# Fitting a minibinder to a bacterial deaminase

The binder covers a patch of loops and neighbouring helices, mixing charged and nonpolar side chains, on bacterial diaminohydroxyphosphoribosylaminopyrimidine deaminase.

Target sequence: MLKSHMLKALALSKSALPNCKPNPPVGCVLVDGDQIVSEGFTQPIGCNHAEVEALNKYSGSMDNITAYVTLEPCSFVGRTPACAETLVKSGIKKVVVAMLDPDPRNRGKGIAILREAGVEVEVGLCSEQVSEFLTPYLGKS

Starting binder, 69 residues: QYDYEENEEDLTPEEREDERRLQELVRRYKRVKEERGINVSDPEYQEVFREMFEYSQRVKARIARRRQQ

Backbone model:
Amino acid sequence: MLKSHMLKALALSKSALPNCKPNPPVGCVLVDGDQIVSEGFTQPIGCNHAEVEALNKYSGSMDNITAYVTLEPCSFVGRTPACAETLVKSGIKKVVVAMLDPDPRNRGKGIAILREAGVEVEVGLCSEQVSEFLTPYLGKS
Amino acid sequence: QYDYEENEEDLTPEEREDERRLQELVRRYKRVKEERGINVSDPEYQEVFREMFEYSQRVKARIARRRQQ
Repeated sequence: MLKSHMLKALALSKSALPNCKPNPPVGCVLVDGDQIVSEGFTQPIGCNHAEVEALNKYSGSMDNITAYVTLEPCSFVGRTPACAETLVKSGIKKVVVAMLDPDPRNRGKGIAILREAGVEVEVGLCSEQVSEFLTPYLGKS
Repeated sequence: QYDYEENEEDLTPEEREDERRLQELVRRYKRVKEERGINVSDPEYQEVFREMFEYSQRVKARIARRRQQ
């Protein structure tokens, strides 16, 4: 796990503002070995989340891909499958998450979907830096 | 999370049909998930996931174009 990849995801997440509101600004990178091969950030409301943007832009094998995402992937089904389920369907092997979603409707559930499907999940990389930026945009309902 | 709803009066007949198909796929997807769980090897799960994802991406592309004016 490399902090630089999560810090890149964090930097991308800032590009989501202000158009992503009221959804939180999230960033995601896909990494093959040491190389970032795709990037995504939360699109305007009604459009894709960071994870789906990164997955849509990548067409190679998922066998050696690790996703770095700033916020726990969502577990809800709205107008699309949940982001956690989309990651599972992609065949990704490993996901690194900076922070859990504090929303009790999602907290831990996105992680659980991934782990129950056999995806390796690490939580906490760069969590202090990510939460400092992201927390003001979370929990406001 | 908030979702975007377009004004139905602004949609073409084709776009309204896309919305209807998407809503039906969402209902079917939720039913399949409730009955079978998240099982990527299940043919029904695979089919409904693919269709829902495809239609949702068409709708999101439309919303993105309208936001750019």

All structures and binding effects here are computed and would need confirming by experiment. Each step alters the current lead, the best binder so far, and substitutions carry forward only where stated.

## Step 1

Problem: How does Lys60→Ala affect recognition of the target?

Solution: Predicted recognition is essentially unchanged. In the binder's second helix, lysine hydrogen-bonds to the backbone of target Cys47 and rests against Cys47, Asn48 and Thr80. Alanine only grazes this area, so those contacts appear dispensable.

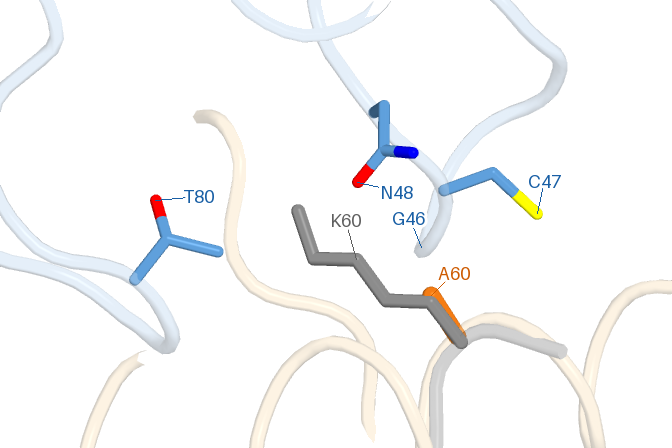
Lys60→Ala, with the old side chain gray, the new one orange, and target Cys47, Asn48 and Thr80 blue. Dashes in these pictures mark polar contacts in a single prediction; the text counts only contacts that most of the models share.

## Step 2

Problem: How does the Ile38→Phe variant bind compared with the current lead?

Solution: It is predicted to bind more tightly and becomes the lead. This loop residue keeps target Glu85 and Ile113 and adds Val88, plausibly because the ring covers more nonpolar surface.

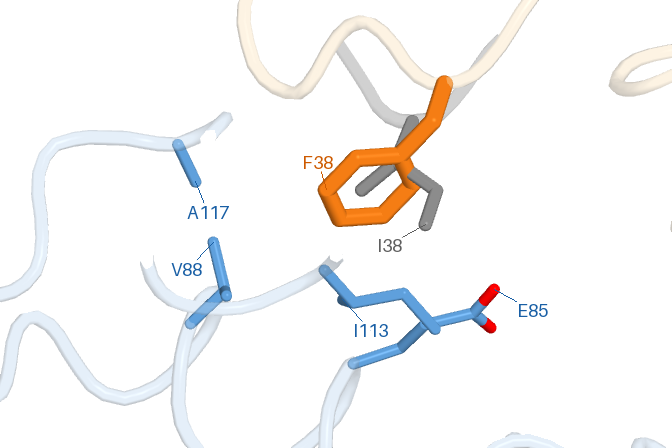
Ile38→Phe beside target Glu85, Val88 and Ile113.

## Step 3

Problem: How does Tyr4→Trp/Glu19→Asp/Lys30→Arg change affinity?

Solution: Predicted affinity falls. Binder loop residue 4 leaves target Ile45 and Gly46 for Arg79. In the first helix, Asp19 preserves the salt bridge to target Arg79, but Arg30 mostly loses contact with target Val77. No single substitution can be blamed.

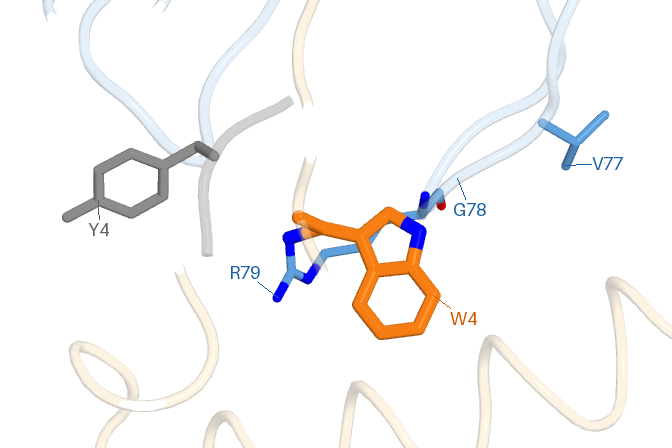
Tyr4→Trp near target Val77 and Arg79, with the old binder overlaid on the new pose.

## Step 4

Problem: What does Lys33→Tyr do to recognition?

Solution: Predicted recognition suffers greatly. The first-helix lysine forms a salt bridge with target Glu85, whereas the variant cannot be placed reliably. Trading that charge for a bulky neutral ring is a likely cause.

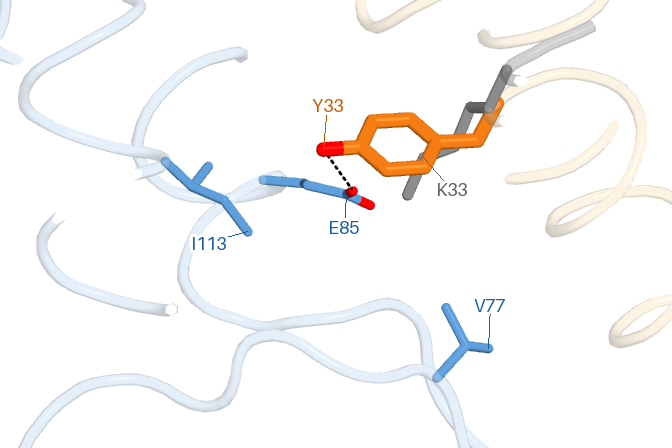
Lys33→Tyr beside target Val77, Glu85 and Ile113.

## Step 5

Problem: With binder Phe38 present, how does Lys60→Ala compare with the lead?

Solution: Modelled binding is about the same. Alanine gives up hydrogen bonds to the backbone of target Gly46 and Cys47, again without apparent cost.

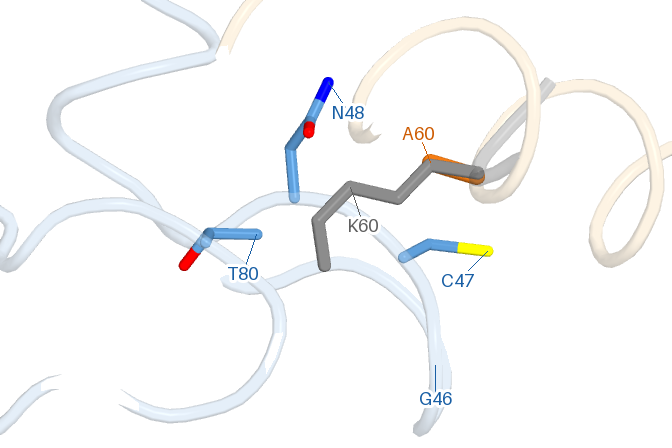
Lys60→Ala beside target Gly46, Cys47 and Asn48.

## Step 6

Problem: How does Leu22→Tyr/Lys30→Phe/Val40→Gln change affinity?

Solution: Expected affinity drops sharply. The original side chains touch target Arg79, Val77 and Val88, respectively. Larger replacements may crowd the interface, but no dependable bound structure emerges to show it.

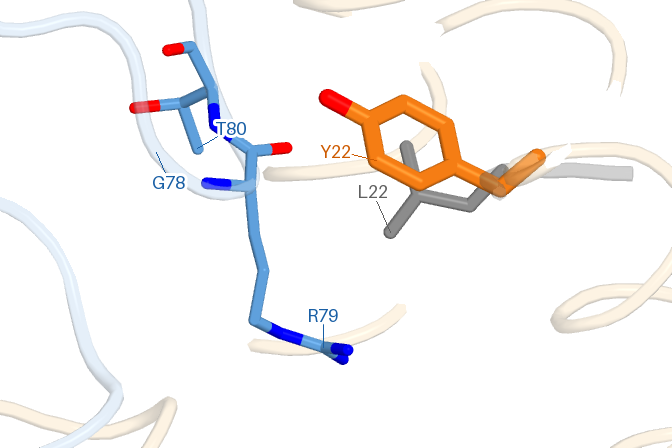
Leu22→Tyr near target Arg79, with the variant overlaid on the earlier pose.

## Step 7

Problem: What is the effect of Asp3→Phe/Tyr29→His/Ser56→Asn on recognition?

Solution: Computed recognition is far poorer. In the lead, binder Asp3 skims target Ile45, binder Tyr29 meets target Val77, Pro81 and Glu85, and binder Ser56 lies against target Thr80. The variant's placement is uncertain, leaving the cause unresolved.

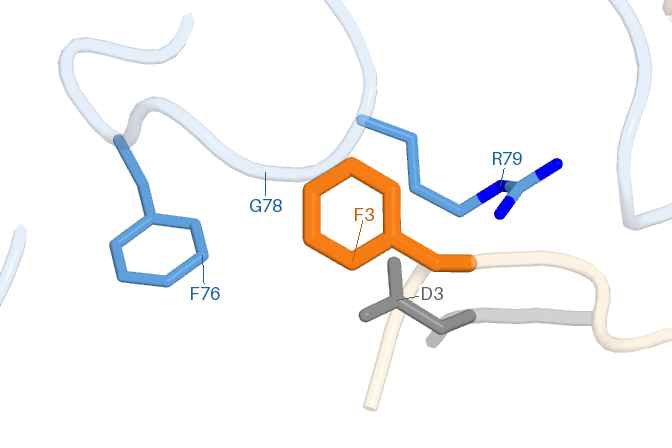
Asp3→Phe near target Phe76, Gly78 and Arg79, with the variant overlaid on the earlier pose.

## Step 8

Problem: How does Lys33→Arg/Gln46→Asn/Lys60→Ala bind relative to the lead?

Solution: Tighter binding is predicted, and all three substitutions carry forward. Binder Arg33 keeps the salt bridge to target Glu85, adds packing there and on Val77, and hydrogen-bonds to the Ser75 backbone. Arginine's broad charged group suits several partners at once.

Binder residue 46 swaps packing for a hydrogen bond with target Lys89, while Ala60 retains only packing against target Cys47. Binder Tyr45 also gains a hydrogen bond to target Glu85. The credit belongs to the combination.

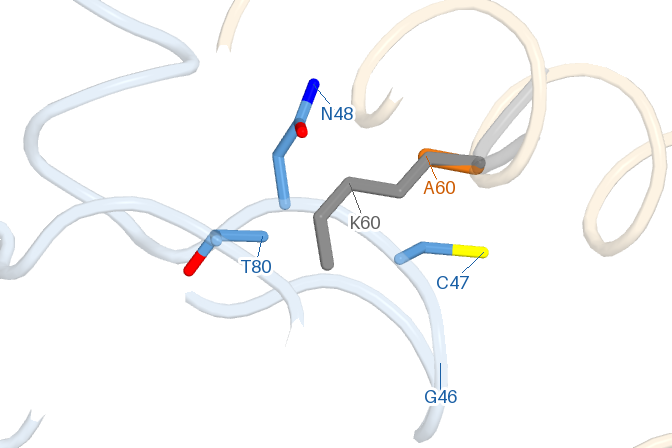
Lys60→Ala near target Cys47, Asn48 and Thr80.

## Step 9

Problem: How does Arg33→Lys/Asn46→Gln/Met52→Phe change affinity?

Solution: Predicted affinity falls steeply, and no reliable pose emerges. The reversions replace residues that hydrogen-bond to target Ser75 and Lys89, while phenylalanine replaces a second-helix methionine lying on target Thr80 and Pro81. Their effects cannot be separated.

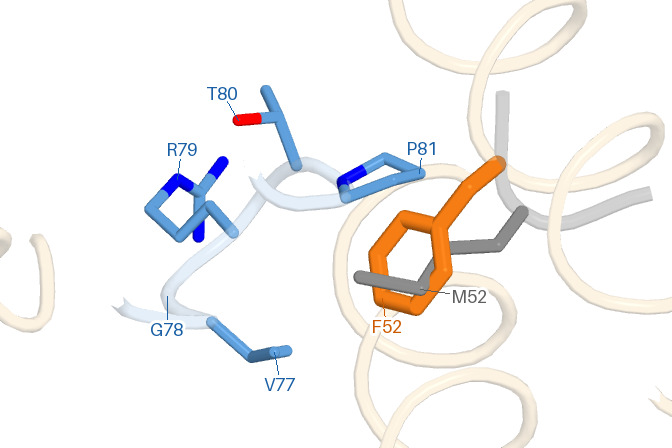
Met52→Phe near target Thr80 and Pro81, with the variant overlaid on the earlier pose.

## Step 10

Problem: How does Met52→Arg affect recognition?

Solution: Modelled recognition looks much the same. Arginine adds a salt bridge to target Glu85, packing on Arg79, and hydrogen bonds to the Gly78 and Thr80 backbones. Binder Arg33 meanwhile loses target Ser75 and Val77, perhaps cancelling the gain.

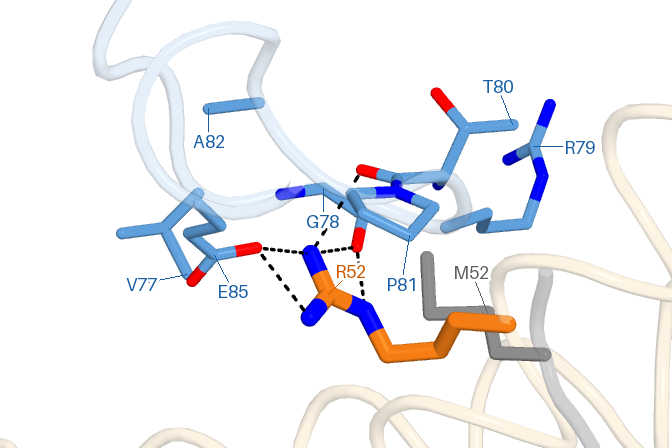
Met52→Arg beside target Gly78, Thr80 and Glu85.

## Step 11

Problem: How does the Phe38→Ile variant bind compared with the lead?

Solution: It is predicted to bind more tightly and takes over. Isoleucine keeps target Glu85 and Ile113 but loses Val88, while binder Val40 gains target Lys89. Since the opposite substitution helps in step 2, the preference may depend on the changes from step 8; contacts alone do not explain it.

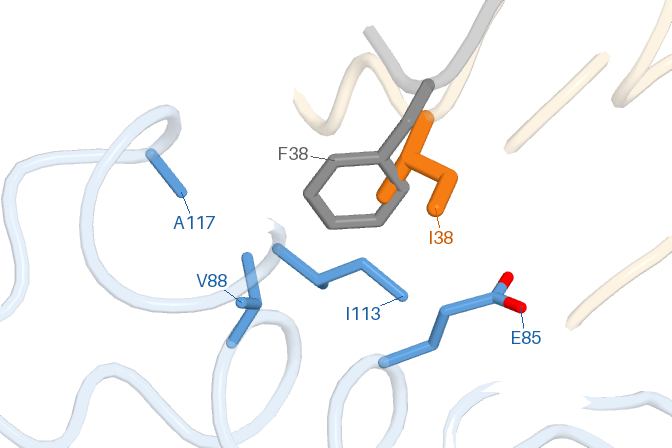
Phe38→Ile beside target Glu85, Val88 and Ile113.

## Step 12

Problem: How does Tyr29→His alone change affinity?

Solution: Predicted affinity rises, and histidine stays. The smaller first-helix ring releases target Pro81 but keeps Val77 and the Glu85 hydrogen bond. Binder Val26 now reaches target Arg79, suggesting that the helix settles differently. A member of an unsuccessful combination, as in step 7, can still help in another setting.

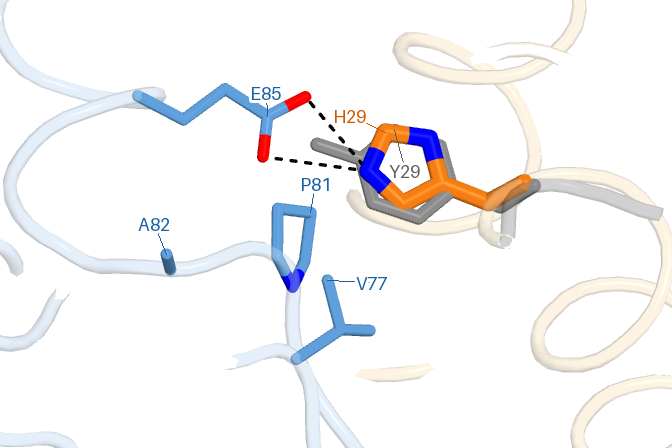
Tyr29→His beside target Val77, Pro81 and Glu85.

## Step 13

Problem: What does Met52→Arg do to recognition in this lead?

Solution: Predicted recognition suffers. Arginine again hydrogen-bonds to the backbones of target Gly78 and Thr80, but loses methionine's packing on Thr80 and Pro81 and forms no salt bridge. Binder Phe49 and Ser56 also lose contacts there. The hydrogen bonds seemingly cannot repay the lost packing.

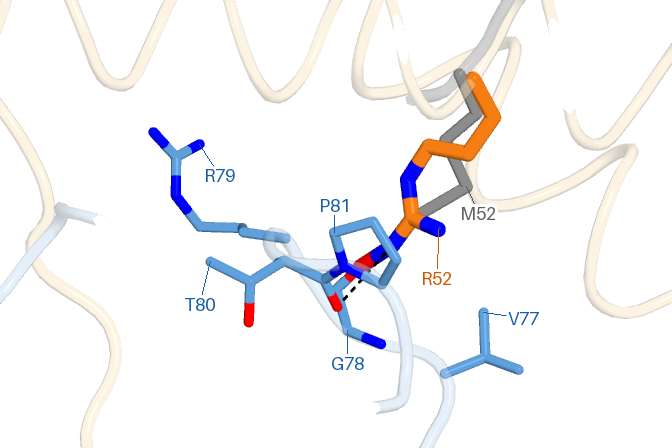
Met52→Arg beside target Gly78, Thr80 and Pro81.

## Step 14

Problem: How does Arg33→Lys/Asn46→Gln/Ala60→Gln bind relative to the lead?

Solution: Far weaker binding is predicted. Binder Lys33 keeps the salt bridge to target Glu85 but loses Ser75 and Val77. Binder residue 46 only brushes target Lys89 either way, and Gln60 gains packing and a backbone hydrogen bond around target Asn48. Losing arginine is a plausible cause, shared with step 9 but never isolated.

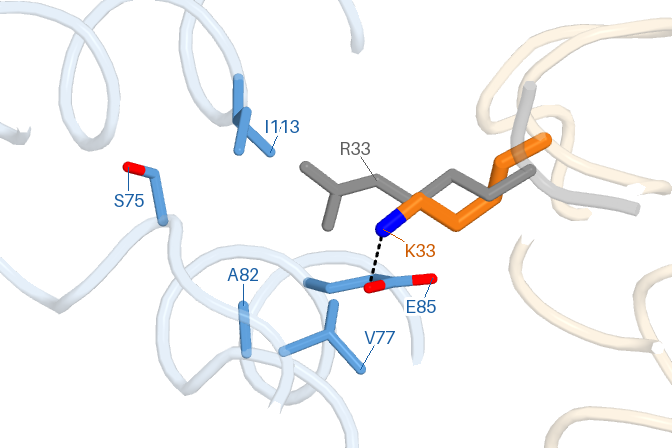
Arg33→Lys beside target Ser75, Val77 and Glu85.

## Step 15

Problem: How does Met52→Phe/Val59→Ala/Ala64→Arg change affinity?

Solution: Expected affinity rises, and all three are kept. Phenylalanine retains target Thr80 and Pro81 and extends to Val77 and Arg79. Further along the second helix, binder positions 59 and 64 hardly reach the target before or after. The ring's wider coverage may explain the gain, though it is not tested alone.

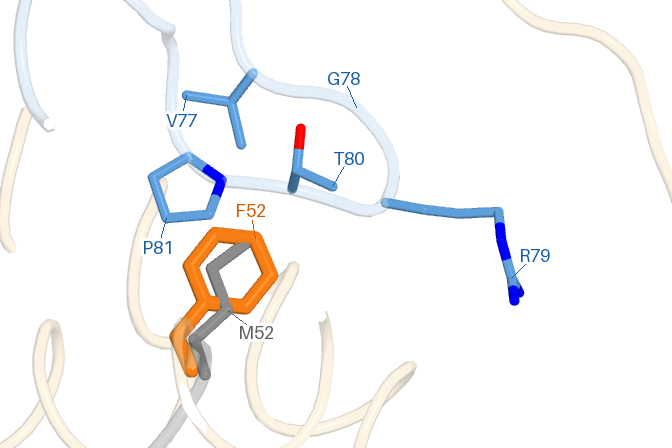
Met52→Phe beside target Val77, Arg79, Thr80 and Pro81.

## Step 16

Problem: What is the effect of Asp3→Glu on recognition?

Solution: Predicted recognition is essentially unchanged, so the lead stands. This loop aspartate has no lasting target contact, and the longer glutamate merely skims target Ile45, Gly78 and Arg79.

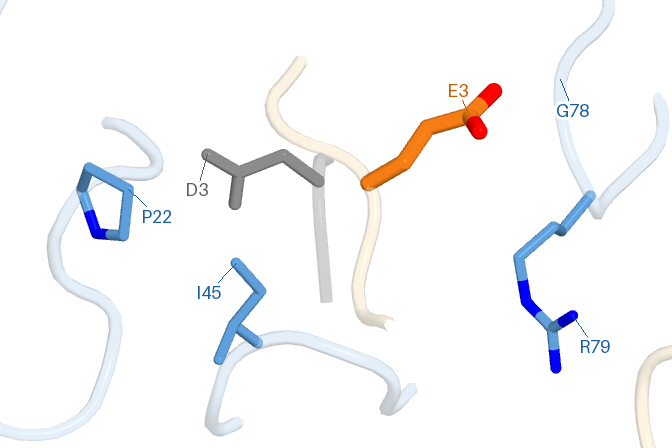
Asp3→Glu near target Ile45, Gly78 and Arg79.

## What this target wants

The best design comes from step 15 and is predicted to bind far better than the start. It carries Tyr29→His/Lys33→Arg/Gln46→Asn/Met52→Phe/Val59→Ala/Lys60→Ala/Ala64→Arg.

Final sequence: QYDYEENEEDLTPEEREDERRLQELVRRHKRVREERGINVSDPEYNEVFREFFEYSQRAAARIRRRRQQ

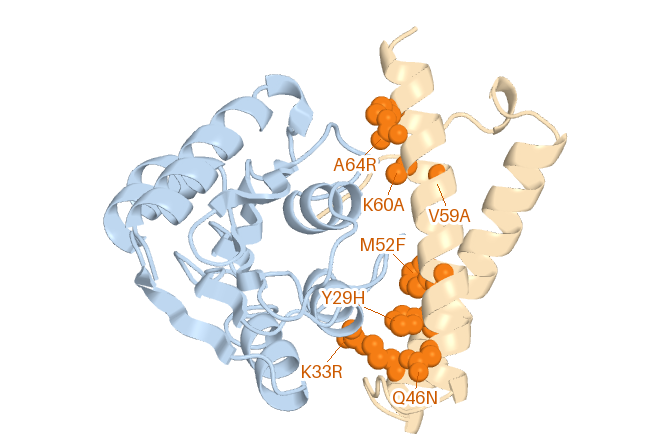
The final complex, with the target pale blue, the binder pale orange and side chains that differ from the start as orange spheres.

The predictions favor surrounding target Glu85 with polar partners: hydrogen bonds from binder His29 and Tyr45, and a salt bridge from Arg33, which also reaches target Ser75 and Val77. They also favor aromatic packing by binder Phe49, Phe52 and Phe53 around target Pro81. Binder position 38 suits a nonpolar side chain against target Ile113, with isoleucine preferred in the later setting. Binder Glu19 pairs with target Arg79, binder Gln57 hydrogen-bonds to target Asn48 and Asn56, and alanine suffices at binder position 60.

On the binder, the predictions argue against tyrosine at 33, reverting 33 and 46 together, and trading packing for hydrogen bonds at 52. Larger aromatic residues at 3, 4, 22 and 30 deserve caution, although they are tested only in combinations.